# Side-chain swaps in a minibinder against DksA

The target was the bacterial RNA polymerase-binding transcription factor DksA.

Target sequence: MNQRQLRSIKKLLAAQRQELLAEAERTVVRMHTAAQNFADPTDRASLESDRNATLRIRDRERKLLAKIDLALERISDGTYGVCEECGEPISVDRLRARPVTTRCINCKAEQEAEERRKGNG

Starting binder sequence: QISVKKVISALDEDDYDDARLAIWFLKHYIENPEEEEASEEELEEAKRLLKRFERRFKELKKEELQ

Computed backbone of the complex, before any changes:
């Protein structure tokens, strides 16, 4: 991977990070406002269902944010784009589609095959 | 010289995380056509794909809220 490609992926990750942080901030504001607006039991049950769904989305976003921070750290360390399992370079096309991936397509396929043998599928 | 179609074909339109990744890639690609060395044809395809993934992502987000 050349320095131009690496810089482009770094810009993409930084933009994704900023958007996730902004969405997380809006989610906190919505939860705070919803907690202040409780009237009768029917409205409260509906609000708690929506809040639980929102918390699941926020958790998914938090996990993705952590992966983005790790990818940015690997760019800084000079270790970005190397498969953590086999040590081979991860293709640029794969990294452009999935900039937070740490496994090449072959090792990812092997991991999924092992999970199926363990009865996950 | 990256093919938008090739990159996007690696992402599952029906997966919440993949749809979000596709939208971010496409927005970045469209906003940086000189850096991506995008042809006019590739830029138009990226815009079509973006509309498709944004529509699907809205549906997927509604499903997460259920």
């Amino acid at each position: 991977m050349n320095q131009r490609q690496l810089r482009s992926i770094k810009k993409l990750l930084a933009a994704q990070r900023q958007e996730l942080l902004a969405e997380a901030e809006r989610t906190v504001v919505r939860m705070h406002t919803a907690a202040q607006n409780f009237a009768d039991p029917t409205d409260r049950a509906s609000l708690e269902s929506d809040r639980n769904a929102t918390l699941r989305i926020r958790d998914r976003e938090r996990k993705l944010l952590a992966k983005i921070d790790l990818a940015l750290e690997r760019i800084s360390d000079g270790t970005y784009g190397v498969c953590e399992e086999c040590g081979e370079p991860i293709s640029v096309d794969r990294l452009r589609a999935r900039p937070v991936t740490t496994r090449c397509i072959n090792c990812k396929a092997e991991q999924e095959a092992e999970e199926r043998r363990k009865g996950n599928g | 010289q990256i093919s938008v179609k090739k990159v996007i074909s690696a992402l599952d339109e029906d997966d919440y995380d993949d749809a979000r990744l596709a939208i971010w890639f496409l927005k970045h690609y469209i906003e940086n056509p000189e850096e991506e060395e995008a042809s006019e044809e590739e830029l138009e395809e990226a815009k079509r794909l973006l509309k498709r993934f944004e529509r699907r992502f809205k549906e997927l987000k509604k499903e997460e809220l259920q």

All structures were predicted, and all changes in binding were computed from them rather than measured.

## Trial 1: I2M and K6I

With I2M in the binder's opening loop and K6I in helix 1, predicted binding weakened sharply. In the starting design, Ile2 had grazed the target's Val92, Asp93 and Arg96, while Lys6 formed a salt bridge with target Asp93. The variant could not be placed reliably. Isoleucine cannot pair with a carboxylate, which may explain the loss, but the swaps were not separated. The starting design remained the parent.

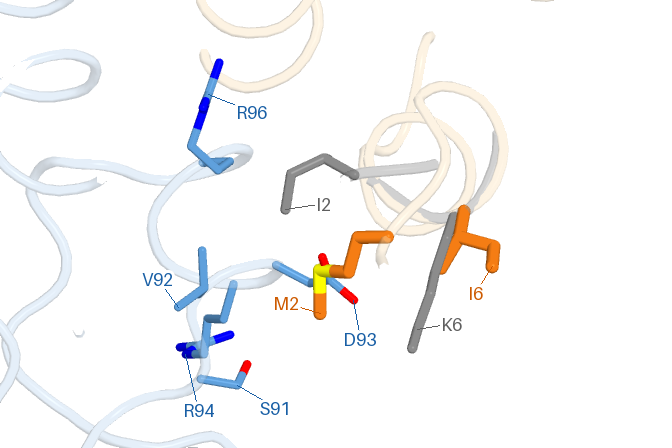
I2M and K6I laid onto the parent's pose near target Val92, Asp93 and Arg96, with old side chains gray, new ones orange and target residues blue. Each close-up shows one of several predicted models, with close polar atoms joined by dashes; only those that persist from model to model count as bonds in the text.

## Trial 2: V7H and K27H

Combining V7H in helix 1 with K27H in helix 2 gave a loss of predicted affinity. The parent's Val7 rested against target Arg96 and Ala97, whereas its Lys27 only brushed target Glu19. No dependable pose emerged. A bulkier, polar ring may have fitted poorly in place of valine, although either swap could have been responsible. Both were dropped.

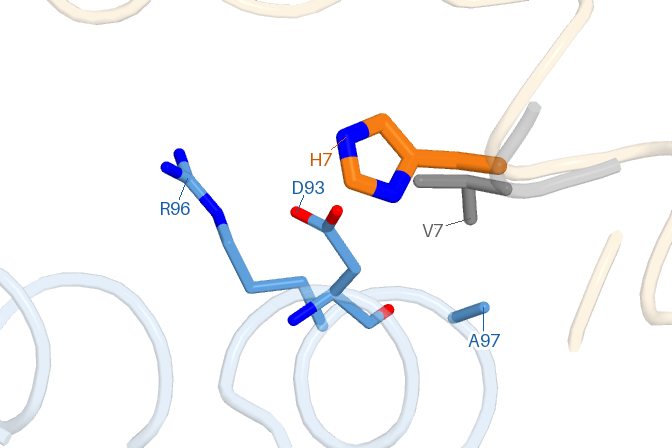
V7H beside target Asp93, Arg96 and Ala97.

## Trial 3: L21E and E37P

The predicted outcome for L21E in helix 2 and E37P in the following loop was a wash. Binder position 21 made only glancing contacts as either leucine or glutamate. Proline removed Glu37's salt bridge to target Arg4, and the binder also lost Val7's contact with target Arg96 and Glu36's hydrogen bond to target Ser8. The contacts did not explain why these losses were tolerated. The parent was kept.

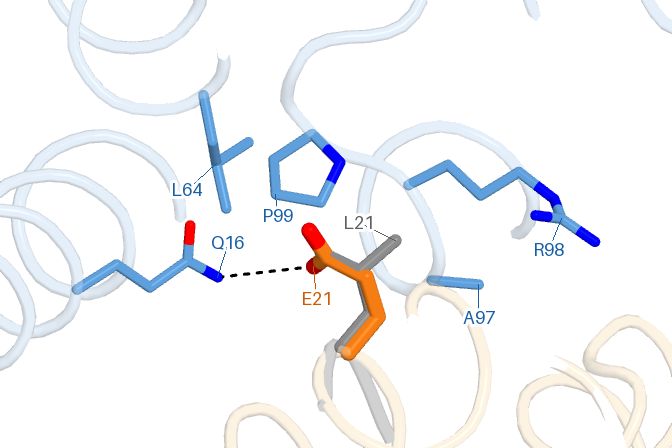
L21E among target Gln16, Leu64, Ala97, Arg98 and Pro99.

## Trial 4: E64L

E64L in helix 3 left the binder's modelled hold about as it was. Glu64 had lain against target Ile57 and formed a salt bridge with target Arg60, and leucine kept only the first contact. Its hydrophobic match with isoleucine may have offset the missing charge pair, or that pair may have contributed little. The swap was not retained.

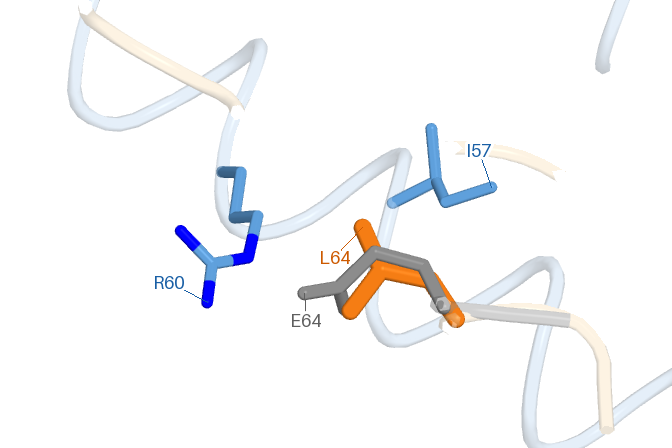
E64L next to target Ile57 and Arg60.

## Trial 5: L11Y

L11Y, in the loop after the binder's first helix, weakened predicted binding. Leu11 had nestled against target Ala97 and Arg98, and with tyrosine there the binder's placement became uncertain. This single swap suggested that the site suited an aliphatic side chain better than a longer, rigid aromatic one. Leucine stayed.

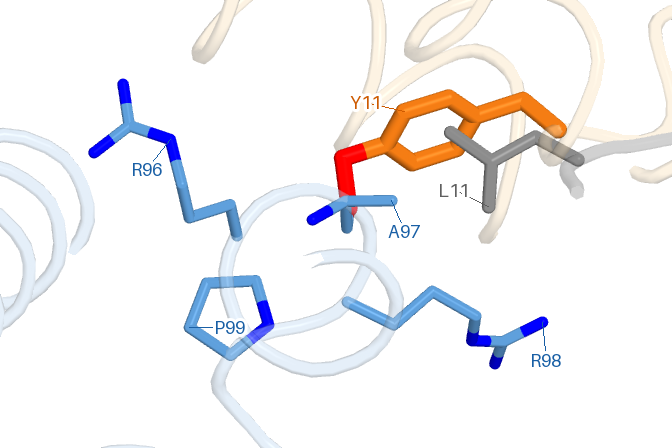
L11Y alongside target Arg96, Ala97, Arg98 and Pro99.

## Trial 6: L21N and H28F

When helix 2 carried L21N and H28F, the binder's predicted hold tightened. His28 had contacted target Leu12, while Phe28 spread across the target's Ser8, Lys11 and Leu12. Binder Asn21 remained peripheral, and Glu36 lost its hydrogen bond to target Ser8.

A nonpolar ring suits leucine and the hydrocarbon stem of lysine, so Phe28 was a plausible contributor, though neither swap was tested alone. This variant became the parent.

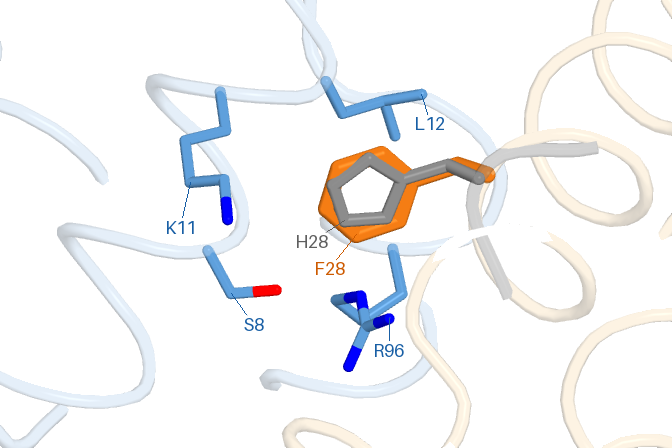
H28F with target Ser8, Lys11, Leu12 and Arg96.

## Trial 7: K6F and N21D

With K6F in helix 1 and N21D in helix 2, computed binding weakened. Phe6 found no lasting partner to replace Lys6's salt bridge with target Asp93, and Asp21 merely skimmed target Ala97. Binder Arg20 gained contact with target Leu64, while target Ser8 regained its bond to binder Glu36 but lost touch with binder Phe28. The missing charge pair was a possible cause, as was the added acid. Neither swap was kept.

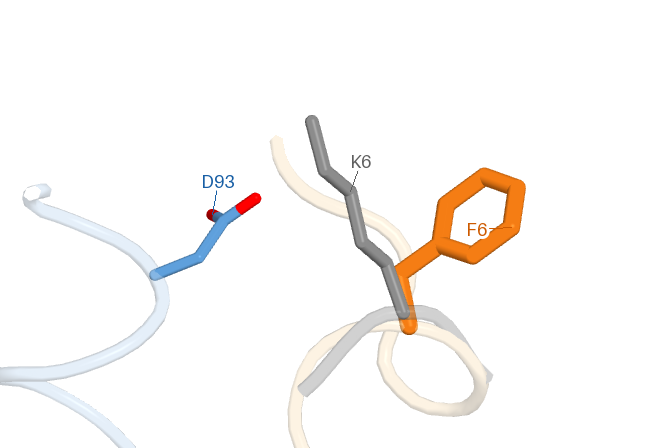
K6F near target Asp93.

## Trial 8: L11Y and F25Q

The variant pairing L11Y in the loop with F25Q in helix 2 lost predicted affinity. Tyr11 kept contact with target Ala97 and Arg98 and hydrogen-bonded to the alanine's backbone. Gln25 exchanged phenylalanine's packing against target Arg96 for a bond to that residue's backbone and contact with target Leu12.

Meanwhile, binder Trp24 lost a hydrogen bond to target Glu19, and Phe28 left target Ser8. The new bonds apparently did not repay the disruption, and the parent stood.

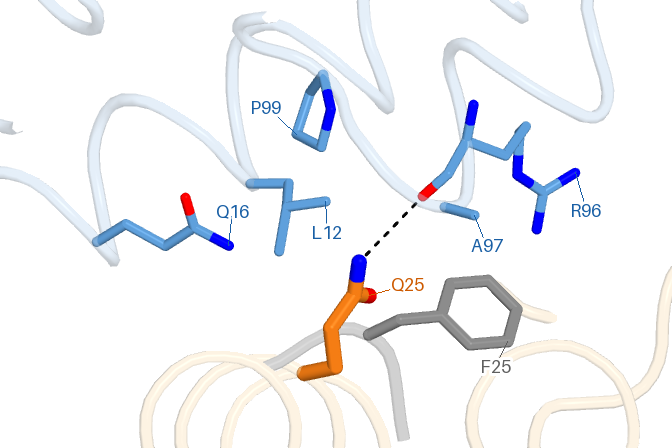
F25Q among target Leu12, Gln16, Arg96 and Ala97.

## Trial 9: L11V

Against the parent, the computed outcome for the loop swap L11V was a loss. Valine only just reached target Ala97 and no longer met target Arg98. Elsewhere, binder Val7 gained contact with target Asp93 and Glu64 made a backbone hydrogen bond to target Arg56, while Phe28 parted from target Ser8. Hydrophobicity alone seemed insufficient at binder position 11, where leucine's reach probably mattered. The swap was dropped.

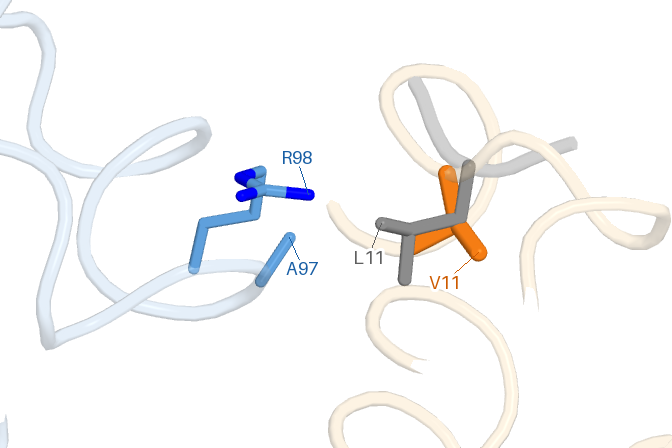
L11V beside target Ala97 and Arg98.

## Trial 10: L11P

L11P in the same loop left the modelled hold far looser. Proline retained only a faint contact with target Arg98. Binder Lys6 also lost both its packing and its salt bridge with target Asp93, although Val7 picked up contact there. Proline restricts the backbone and may have shifted the neighbouring helix, spreading the damage beyond the loop. The parent was unchanged.

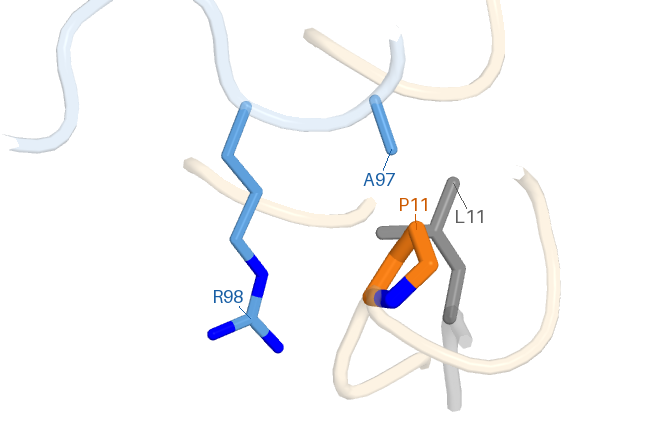
L11P facing target Ala97 and Arg98.

## Trial 11: E64D

The conservative helix 3 swap E64D left predicted binding essentially as it was. The shorter acid preserved the salt bridge with target Arg60. Binder Asp17 lost its own bridge to that arginine, and Val7 gained contact with target Asp93. Together with E64L, this suggested that binder position 64 was permissive. Glutamate was retained.

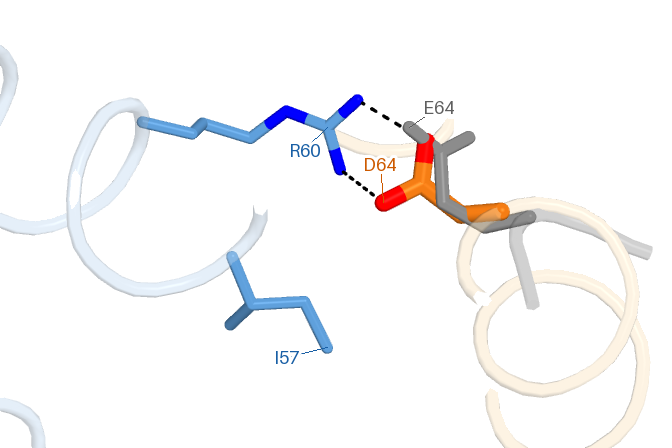
E64D near target Ile57 and Arg60.

## Trial 12: K6Y and L11E

With K6Y in helix 1 and L11E in the loop present, the predicted hold loosened greatly. No trustworthy pose was found. Tyrosine removed the positive charge facing target Asp93, and glutamate put a carboxylate where leucine had covered target Ala97 and Arg98. Either change could have hurt, and the nearby arginine evidently did not rescue the variant. Both swaps were discarded.

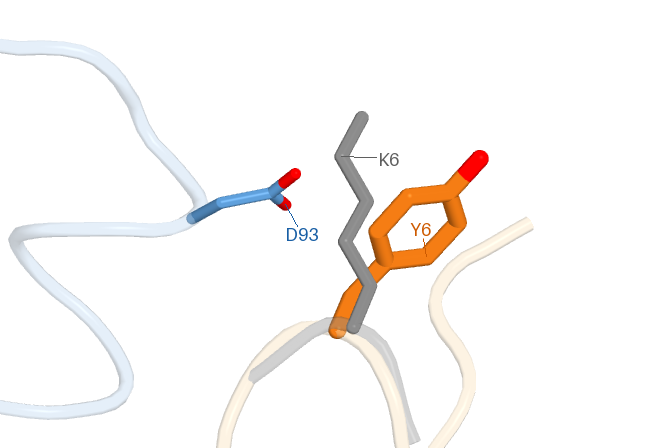
K6Y beside target Asp93.

## Trial 13: F25V and E36S

With F25V and E36S in helix 2, predicted binding held steady. Both positions let go of target Arg96: Val25 met target Leu12 instead, and Ser36 had no consistent partner. Binder Trp24 lost its bond to target Glu19, and Phe28 its contact with target Ser8.

New interactions may have compensated. Binder Asn21 bonded to the backbone of target Ala97, Glu35 bonded to target Ser8, and Lys61 paired with target Glu23. The parent was kept.

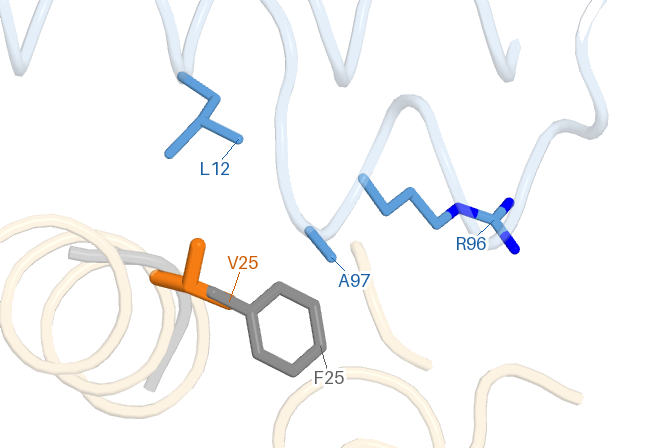
F25V with target Leu12, Arg96 and Ala97.

## Trial 14: L11D and F28D

The variant carrying L11D in the loop and F28D in helix 2 showed a large loss of predicted affinity. Its position on the target was unresolved. Small, charged side chains had replaced the hydrophobic ones that covered target Ala97 and Arg98 at one site and target Ser8, Lys11 and Leu12 at the other. Lost packing and the cost of burying carboxylates were plausible causes, with each swap's share unknown. Neither was carried forward.

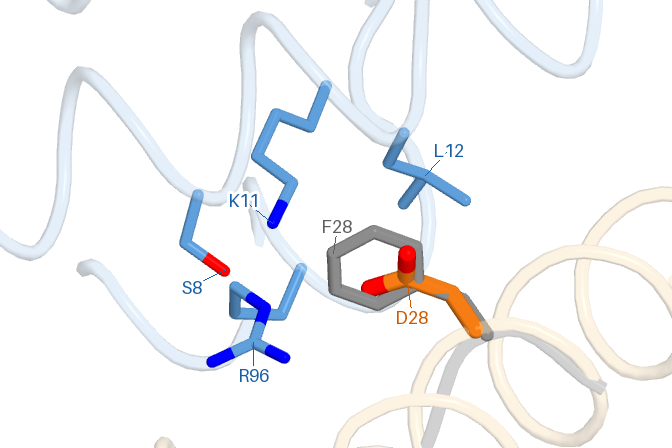
F28D laid onto the parent's pose near target Ser8, Lys11, Leu12 and Arg96.

## Trial 15: P33A

For P33A in helix 2, the predicted outcome relative to the parent was a large gain. Neither residue made lasting contact with the target. Binder Val7 gained contact with target Asp93, and Glu36 traded its salt bridge with target Arg96 for a hydrogen bond to target Ser8.

These modest shifts did not explain the size of the gain. Proline lacks the amide hydrogen used in helical bonding, so alanine may have steadied the helix and its interface side chains. The variant became the parent.

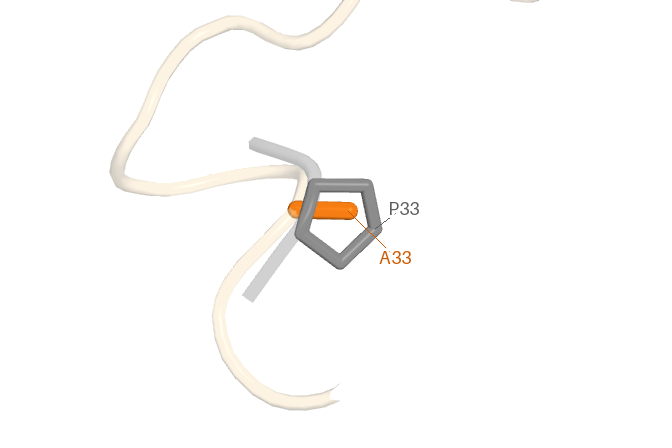
P33A, with no target residue close enough to be drawn.

## Trial 16: I2Y and A10L

I2Y in the opening loop and A10L in helix 1 left the modelled hold tighter. Tyr2 leaned against target Arg96, as Ile2 had in this parent. Leu10 kept the backbone hydrogen bond to target Arg98 and added packing against target Asp93 and Ala97. Binder Asn32 gained packing against target Lys11, while Lys6 kept only its salt bridge with target Asp93.

Leucine may have filled space that alanine left open, but its effect was not isolated from tyrosine's. Both swaps were kept.

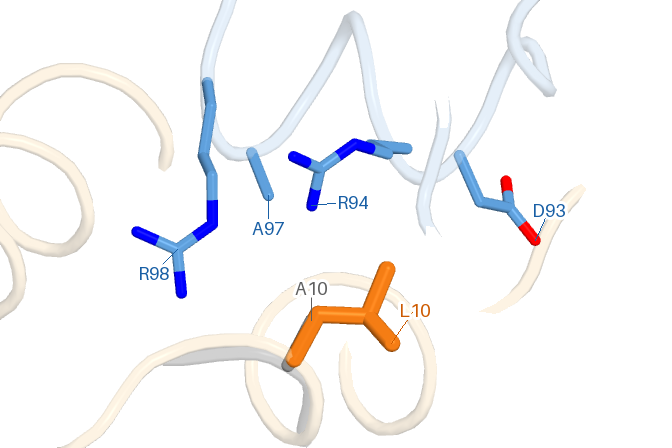
A10L among target Asp93, Arg94, Ala97 and Arg98.

## The design with I2Y, A10L, L21N, H28F and P33A

The best design carried these five swaps. Its predicted binding was far better than that of the starting design, and its interface was modelled with confidence.

Final binder sequence: QYSVKKVISLLDEDDYDDARNAIWFLKFYIENAEEEEASEEELEEAKRLLKRFERRFKELKKEELQ

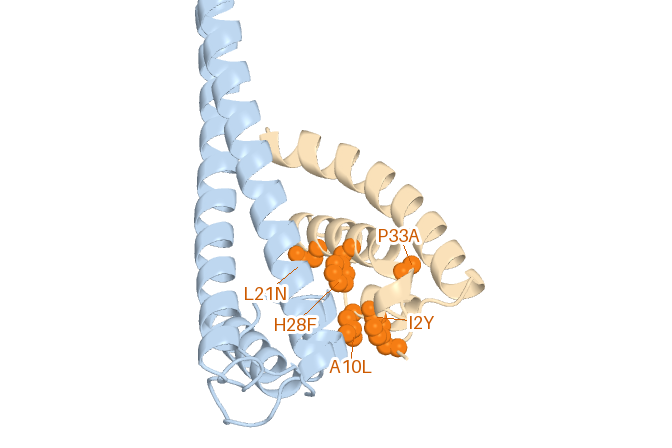
The whole final complex, with the target pale blue, the binder pale orange and the side chains changed from the start as orange spheres.

## What the predictions favored

Around target Asp93, Arg96, Ala97 and Arg98, the predictions favored aliphatic binder side chains: Val7, Leu10 and Leu11. The evidence was clearest for Leu11, where tyrosine, valine and proline each did worse alone. Charge pairs accompanied this patch, joining binder Lys6 to target Asp93 and binder Asp18 to target Arg98. Every variant lacking Lys6 fared worse, though each carried a second swap.

Along the target's first helix, the favored design presented aromatic rings, with Phe28 over target Ser8, Lys11 and Leu12, and Trp24 over target Gln16, Glu19 and Leu20. Binder Tyr16, Asp17 and Glu64 met target Arg60, and binder Leu65 covered target Ala53 and Ile57. Of those last four binder positions, only 64 was varied, and it accepted leucine or aspartate. Trp24 was also untested.

The predictions argued against acids in place of the binder's Leu11 and Phe28, and against assuming that extra hydrogen bonds mean a better interface. They also rewarded attention to the scaffold: the largest predicted gain came from replacing a helical proline with an alanine that had no steady contact with the target.